# Variants of an antibody Fv against a Streptomyces peptidoglycan binding-like domain-containing protein

The target was a peptidoglycan binding-like domain-containing protein from Streptomyces.

Target sequence: MLTSRRARPLAALVLAASTLGTLLATAPQASASEYRSACFDSVGTRRSANGWLIPARNFQYGSTGVCVRELQSDVASIMGIDPADWPFVDGVFGTKTDDYIKEFQRQHHLIVDGVVGPNTWEALISRTTD

Starting heavy chain (HC) and light chain (LC), each numbered sequentially: VH: QVQLQESGPGLVKPSETLSLTCTVSGFSVKFYRLHWVRQAPGKGLEWLGVILTDGKTTYNTPFTSRLTISVDTSKNQFSLKLSSVTAADTAVYYCARRSFRAFYHWGQGTLVTVSS VL: EIVLTQSPDFQSVTPKEKVTITCRASQSVGNKLHWYQQKPDQSPKLLIKHASTLQSGIPSRFSGSGSGTDFTLTINSLEAEDAATYYCQQSQSYPLTFGQGTKLEIK

Predicted complex (target, then binder):
């Protein structure tokens, strides 16, 4: 996997087996969520400080929609939450999602505010992109 | 940075209750399924049970009447009690955390001897 | 309860040789079969998760294969440090179960 996860542009890769569309014989790992395309289409995209393509909006307690499903799926995957415990991946940013995002932020040394802004989105997306 | 550490008495008398605590750091017990596994001297690994994120427990069949697993979120700890112990309960006891159904993180283990 | 049966129970192996350890489940576990290495007086260490995914930090001479009921752990070009007991473990259903273990020694 990985070419560097640094801010090097993927466009500099000489069509090396694109990180998207090829890979990886594995059990479920931290990989792209089934909701990501729909989220990007829904709210648009922006670049993070390190060049990752991330959703153009912030999300927090009270938010709803497909981008909330995306961040819920990403955090559950990265934290290694048992699939049977994923009922909170429902597109509603409620108390349980807020608790999980704050724990993710704590584990990854981010500001623990429950807001999925550019830095938290980068941490989620960069750990779930092949 | 994720660490688990078992603590408790190393010697327990027959018929009494074995009591162990797992203290963790690097994560909150609130978010993970938490397991106990043991290994009798010279023997294989034996899964004892789990406490789920909602506080429900599931125990291995031989232990359903004697085993209690509990969690203390405020202390970031979880515990094991095994009642009515015999020499057959002499083992190294491990606490463990799963991620994606595999045991990524184990405590170092603590030997508990059941002897008069 | 899903019983896991490992083979062999014990094997003495010359360095640089290939080692194959098998694990058979009494009913299908899909890919929810994991392999651990345990050295004397140490905690178990995850080697392979979900049948074939190598855990980070584990040497590439270790590999896993199989699905359903029949699984294999392979060590290519065995090294002296690989002397240990190896366990398979299923996470398809509770109760979680381990194989009885395979002890490897170096000749």
């Amino acid at each position: 996997m990985l070419t560097s996860r640094r801010a090097r542009p993927l466009a500099a890769l000489v069509l090396a087996a694109s990180t998207l569309g090829t890979l990886l014989a594995t059990a479920p790992q931290a990989s792209a969520s089934e909701y990501r395309s729909a989220c990007f289409d829904s709210v648009g995209t922006r670049r993070s400080a390190n060049g990752w393509l991330i959703p153009a909006r912030n999300f927090q307690y009270g938010s709803t929609g497909v981008c909330v499903r995306e961040l819920q799926s990403d955090v559950a995957s990265i934290m290694g939450i048992d699939p049977a415990d994923w009922p909170f991946v429902d597109g509603v940013f409620g108390t349980k999602t807020d608790d999980y995002i704050k724990e993710f932020q704590r584990q990854h040394h981010l500001i623990v505010d429950g807001v999925v802004g550019p830095n938290t989105w980068e941490a989620l997306i960069s750990r779930t992109t092949d | 940075q994720v660490q688990l550490q078992e603590s408790g008495p190393g010697l327990v008398k027959p018929s009494e209750t074995l009591s162990l605590t797992c203290t963790v750091s690097g994560f909150s017990v609130k978010f993970y399924r938490l397991h106990w596994v043991r290994q009798a001297p010279g023997k294989g690994l034996e899964w004892l049970g789990v406490i789920l994120t909602d506080g429900k427990t599931t125990y291995n069949t031989p232990f359903t009447s004697r085993l209690t697993i509990s969690v203390d979120t405020s202390k970031n700890q979880f515990s094991l009690k095994l009642s009515s112990v015999t020499a057959a309960d002499t083992a190294v006891y491990y606490c463990a955390r799963r991620s994606f159904r595999a045991f990524y993180h184990w405590g170092q283990g603590t030997l508990v001897t059941v002897s008069s | 309860e899903i019983v896991l049966t490992q083979s062999p129970d014990f094997q003495s192996v010359t360095p640089k040789e290939k080692v194959t350890i098998t694990c058979r489940a009494s009913q299908s576990v899909g890919n929810k079969l994991h392999w651990y290495q345990q050295k004397p007086d140490q905690s178990p260490k995850l080697l392979i998760k979900h049948a074939s995914t190598l855990q980070s930090g584990i040497p590439s001479r270790f590999s896993g294969s199989g699905s359903g009921t029949d699984f294999t752990l392979t060590i290519n070009s065995l090294e002296a440090e690989d002397a240990a007991t190896y366990y398979c473990q299923q996470s398809q259903s509770y109760p979680l179960t381990f194989g009885q273990g395979t002890k490897l020694e170096i000749k």

All structures and binding outcomes were computed, and none was tested by experiment.

## Candidate 1: HC T53N

In the starting design, the first reference, HC T53 of CDR-H2 grazed target D85. T53N was predicted to weaken binding and was dropped. The variant could not be placed reliably, and so slight an original contact did not explain the loss.

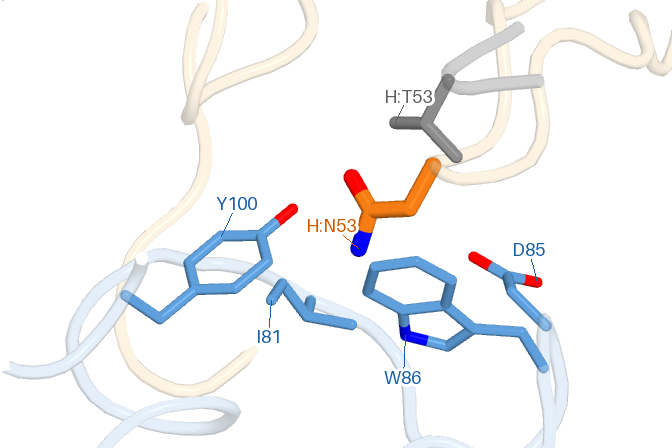
HC T53N near target I81, D85, W86 and Y100, with the old side chain gray, the new one orange and target residues blue. These views use one predicted model apiece and draw its polar contacts as dashes; the discussion ignores those that don't recur across predictions.

## Candidate 2: HC F31Y

HC F31 of CDR-H1 lay against the helical target residues D99, Y100 and E103. The F31Y variant was a much weaker predicted binder than the reference and was discarded. No dependable structure emerged, but the added hydroxyl may have crowded the helix or been costly to bury.

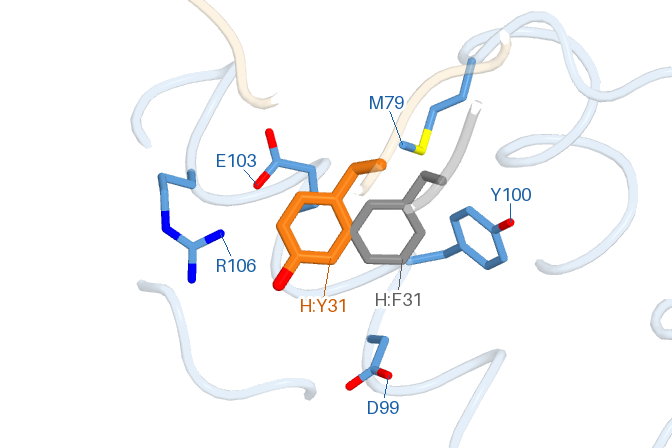
HC F31Y with target M79, D99, Y100, E103 and R106.

## Candidate 3: HC F31W

Tryptophan replaced the same phenylalanine against target D99, Y100 and E103. With F31W, the modelled complex seemed far more loosely bound, and F31 stayed. The binding geometry was uncertain, although both substitutions suggested little room beyond a plain phenyl ring.

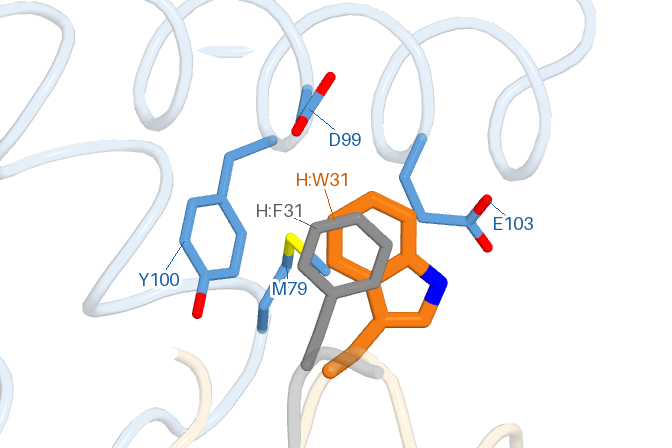
HC F31W with target M79, D99, Y100 and E103.

## Candidate 4: HC F100N and Y104A

In CDR-H3, HC F100 rested on target S77 and G80 and shared a backbone hydrogen bond with G80, while HC Y104 had no lasting contact. With F100N and Y104A installed, the Fv was predicted to be a superior binder and became the reference.

HC N100 kept the backbone bond, A104 remained out of contact, and HC R101 gained packing against target P83. Removing aromatic bulk may have let the loop settle, although neither change was tested alone.

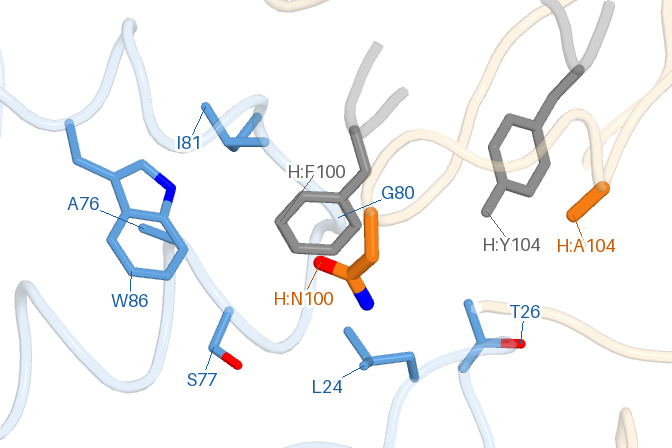
HC F100N and Y104A near target A76, S77, G80 and I81.

## Candidate 5: HC G26A and Y32R

In CDR-H1, HC G26 brushed target Q107. HC Y32 nestled against target M79 and I81 and hydrogen-bonded to Q107 and the M79 backbone. In the G26A and Y32R mutant, predicted binding was greatly diminished, and the reference stood. No reliable pose resulted. Arginine plausibly could not reproduce tyrosine's combination of nonpolar packing and hydrogen bonding, but G26A may also have contributed.

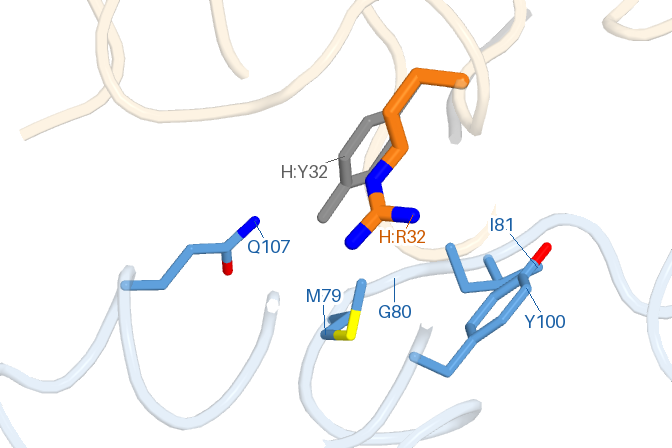
HC Y32R, overlaid on the reference pose, with target M79, G80, I81, Y100 and Q107.

## Candidate 6: HC T53N

HC T53, still lightly touching target D85, was changed in the background carrying N100 and A104. Here T53N made computed binding much weaker and was not kept. The complex was again poorly defined. Losses in both backgrounds suggested that the branched threonine helped shape CDR-H2.

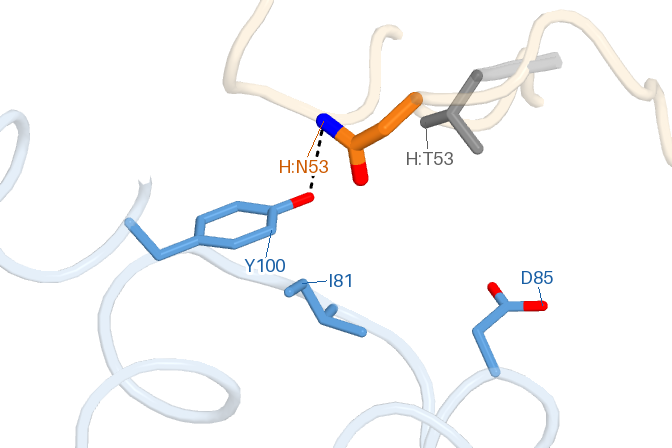
HC T53N with target I81, D85 and Y100.

## Candidate 7: HC R33K and S99M

HC R33 of CDR-H1 lay against target D82 and formed salt bridges with D82 and D85, while HC S99 of CDR-H3 skimmed target G80. The R33K and S99M variant was a weaker predicted binder than the reference and was set aside.

HC K33 retained the bridges without the packing, and M99 pressed against target M79 and G80. However, the pose shifted, and HC R101 lost its packing against target P83. These losses apparently outweighed the methionine's new contacts.

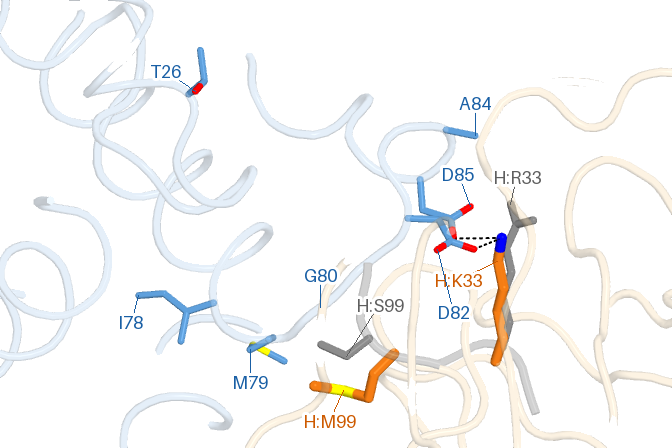
HC R33K and S99M near target M79, G80, D82 and D85.

## Candidate 8: HC R33K and N100Y

HC R33 paired with target D82 and D85, and HC N100 bonded to target G80 through the backbone. With R33K and N100Y, the modelled complex seemed much more loosely bound, so neither was retained. Its geometry was unresolved. Restoring aromatic bulk at HC position 100 may have compounded the loss of arginine.

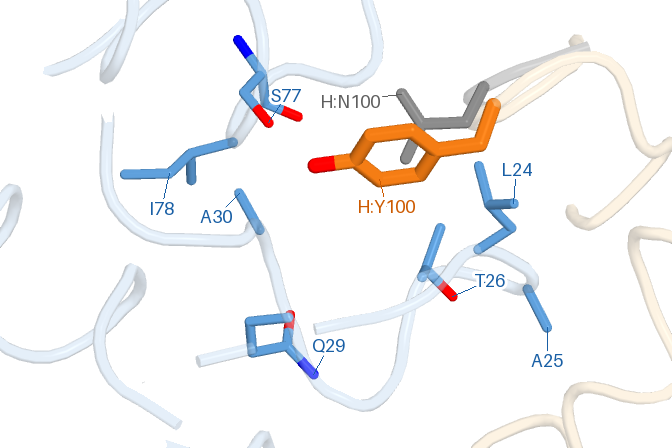
HC N100Y, overlaid on the reference pose, near target L24, T26, S77 and I78.

## Candidate 9: HC G26S and F27H

In CDR-H1, HC G26 and F27 made glancing contact with target Q107, and F27 also with target E103. With G26S and F27H installed, the Fv was expected to be a far inferior binder and was dropped. It had no trustworthy placement. Because the original contacts were marginal, disturbed loop structure was a plausible cause.

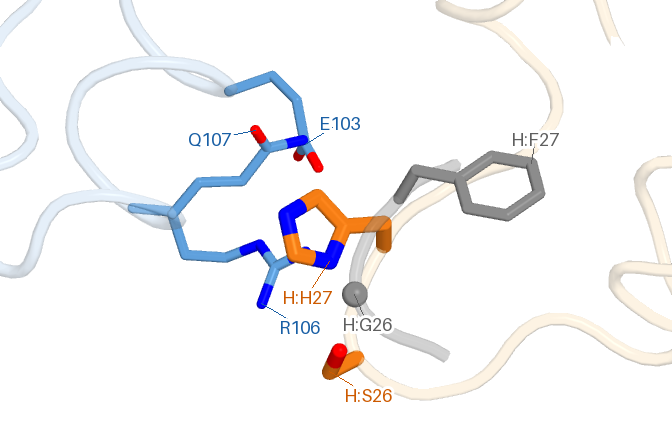
HC G26S and F27H with target E103, R106 and Q107.

## Candidate 10: HC G26I

HC G26, at the fringe of target Q107, was changed alone. In the G26I mutant, predicted binding was diminished, and glycine stayed. HC I26 only grazed target E103 and Q107, and the pose moved. Glycine may have allowed a backbone shape less accessible to other residues, consistent with the alanine and serine candidates.

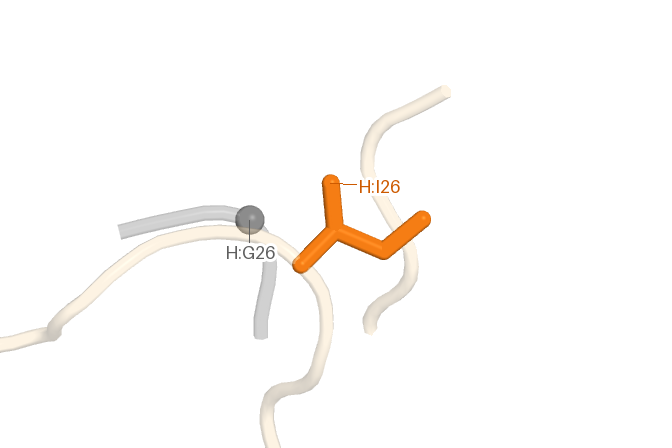
HC G26I, with no target residue close enough to draw.

## Candidate 11: HC N100V and LC K49I

HC N100 held its backbone bond to target G80, whereas framework residue LC K49 had no persistent target contact. Together, HC N100V and LC K49I made predicted binding much weaker and were rejected. No credible arrangement was obtained. Branched valine might have strained CDR-H3, or the LC change might have acted indirectly.

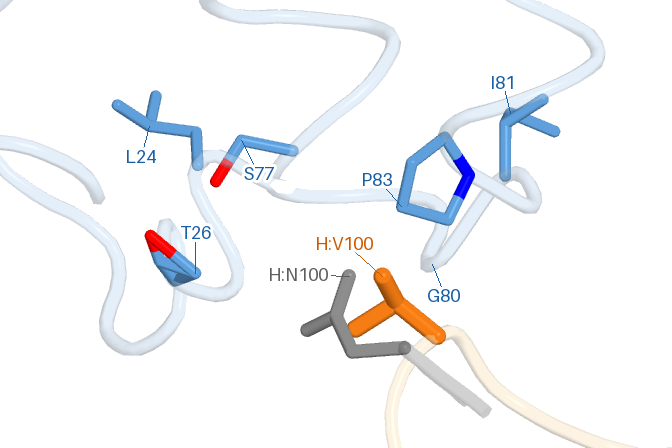
HC N100V near target S77, G80, I81 and P83.

## Candidate 12: HC L52S

HC L52 of CDR-H2 did not consistently touch the target. The L52S variant was a stronger predicted binder than the reference and replaced it. Serine made no lasting contact either, so the contacts left the gain unexplained.

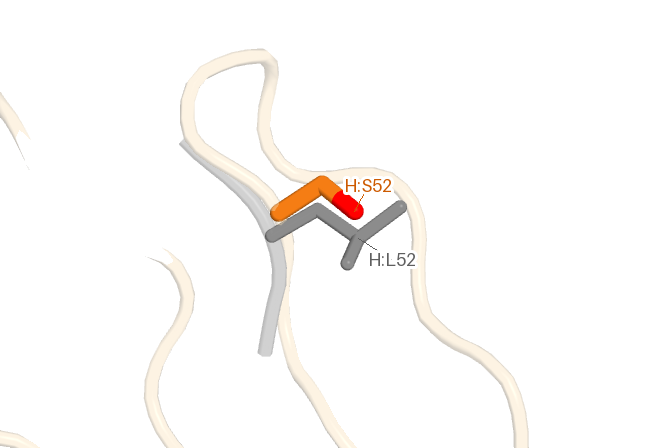
HC L52S, with no target residue near enough to show.

## Candidate 13: HC S28T and R98T

HC S28 of CDR-H1 hydrogen-bonded through its backbone to target E103, and HC R98 of CDR-H3 formed a salt bridge with target D82. With S28T and R98T, the modelled complex seemed more tightly bound, and both were carried forward.

HC T28 kept the backbone bond and added a hydrogen bond to target E103, while HC T98 gave up the bridge and merely brushed target G80. The new bond may have helped, and the bridge may have been dispensable because HC R33 and R101 also engaged D82. Neither effect was isolated.

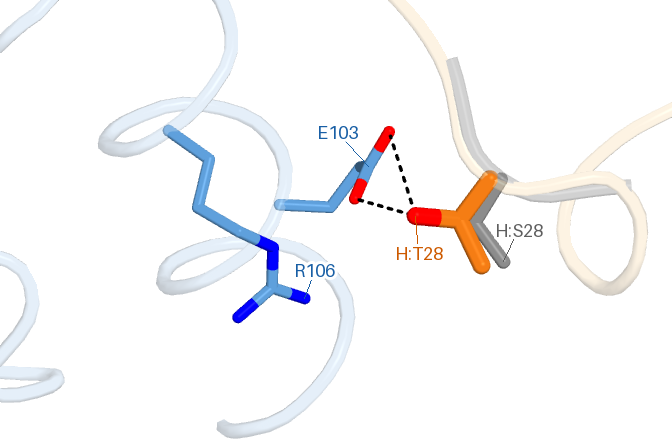
HC S28T with target E103 and R106.

## Candidate 14: HC F31I

HC F31 now contacted target M79 as well as D99, Y100 and E103. With F31I installed, the Fv was predicted to be an inferior binder, and the reference was unchanged. HC I31 retained the other contacts but not target M79, and HC Y32 lost its bond to the M79 backbone. Isoleucine probably underfilled a space that tyrosine and tryptophan overfilled.

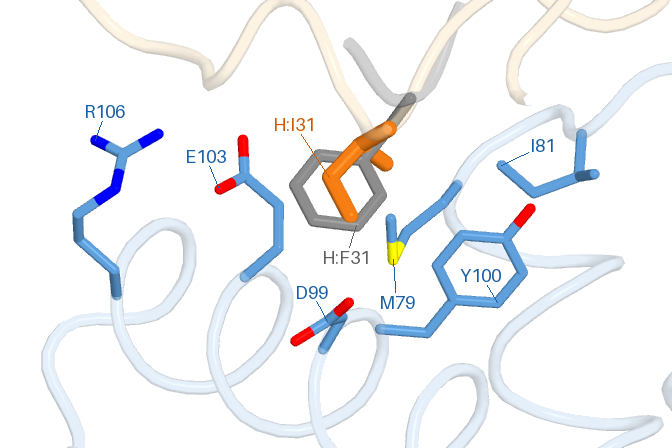
HC F31I near target M79, I81, D99, Y100 and E103.

## Candidate 15: HC T98A and R101N

In CDR-H3, HC T98 skimmed target G80, while HC R101 lay along target D82 and P83 and formed a salt bridge with D82. In the T98A and R101N mutant, computed binding was diminished, and neither change was kept. HC A98 touched G80 just as lightly, but N101 offered only a hydrogen bond to D82. Losing arginine's charge and reach was the likelier cause, though this was not tested separately.

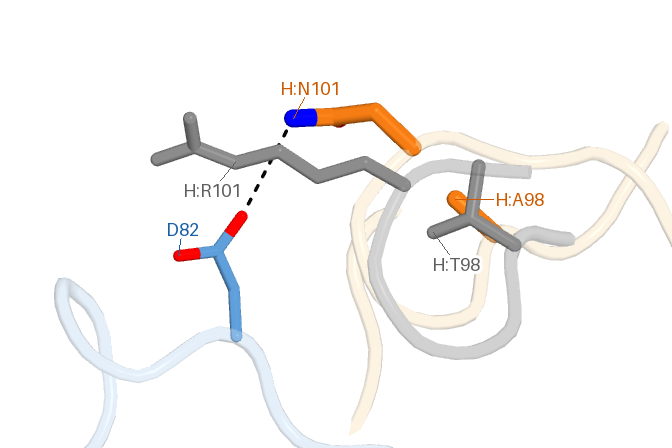
HC T98A and R101N beside target D82, with the old binder overlaid on the new pose.

## Candidate 16: HC R33Y and R101H

HC R33 and R101 both formed salt bridges with target D82, and also contacted target D85 and P83, respectively. R33Y with R101H was predicted to weaken binding severely, and the pair was discarded. The variant could not be positioned with confidence. Largely uncharged rings presumably complemented the aspartates poorly.

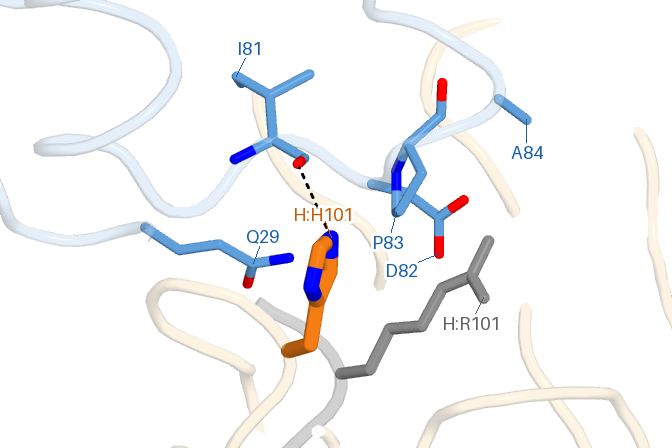
HC R101H near target I81, D82, P83 and A84.

## Candidate 17: HC R33K

HC R33, resting on target D82 and paired with D82 and D85, was changed alone. The R33K variant was a weaker predicted binder than the reference and was not adopted. Lysine preserved the salt bridges but lost the packing against D82, suggesting that arginine's broad, flat guanidinium group mattered beyond its charge.

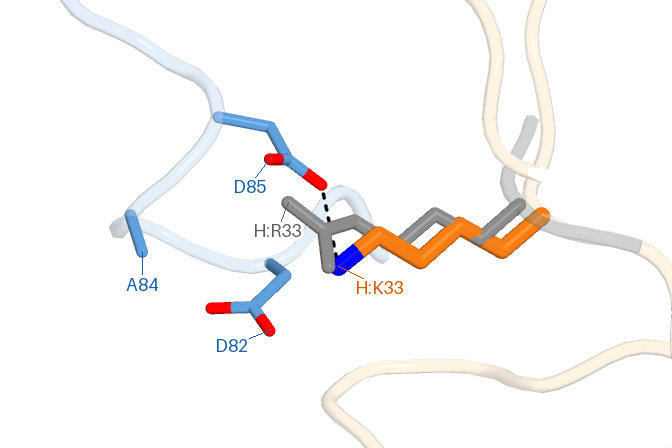
HC R33K with target D82, A84 and D85.

## Final design: HC S28T, L52S, R98T, F100N and Y104A

Candidate 13 was the best overall, with a confidently modelled interface and far better predicted binding than the start.

Final sequence: VH: QVQLQESGPGLVKPSETLSLTCTVSGFTVKFYRLHWVRQAPGKGLEWLGVISTDGKTTYNTPFTSRLTISVDTSKNQFSLKLSSVTAADTAVYYCARTSNRAFAHWGQGTLVTVSS VL: EIVLTQSPDFQSVTPKEKVTITCRASQSVGNKLHWYQQKPDQSPKLLIKHASTLQSGIPSRFSGSGSGTDFTLTINSLEAEDAATYYCQQSQSYPLTFGQGTKLEIK

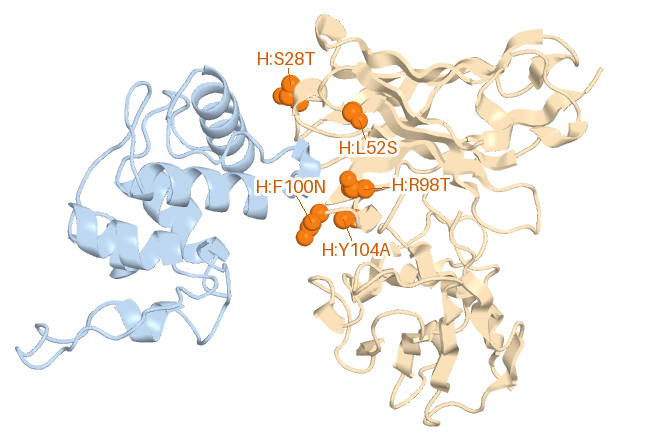
The final complex, with the target pale blue, the binder pale orange and side chains differing from the start as orange spheres.

## What the predictions favored

The modelled interface rested on CDR-H1 and CDR-H3. Against the target helix bearing D99 to Q107, the predictions favored a small hydrogen-bonding residue at HC 28 and phenylalanine at HC 31, alongside the unvaried salt bridge from HC K30 to target D99. Target M79 to I81 was met by the ring and hydrogen bonds of HC Y32 and the backbone of HC N100, where no aromatic side chain was needed. Around target D82 and D85, arginines were preferred at HC 33 and 101, while another at HC 98 was dispensable.

At the periphery, the predictions favored HC G26, S52 and T53. They argued against resizing HC F31 or treating lysine as equivalent to HC R33. On the less direct evidence of paired changes, they also discouraged replacing HC F27, Y32 or R101, or placing tyrosine or valine at HC 100.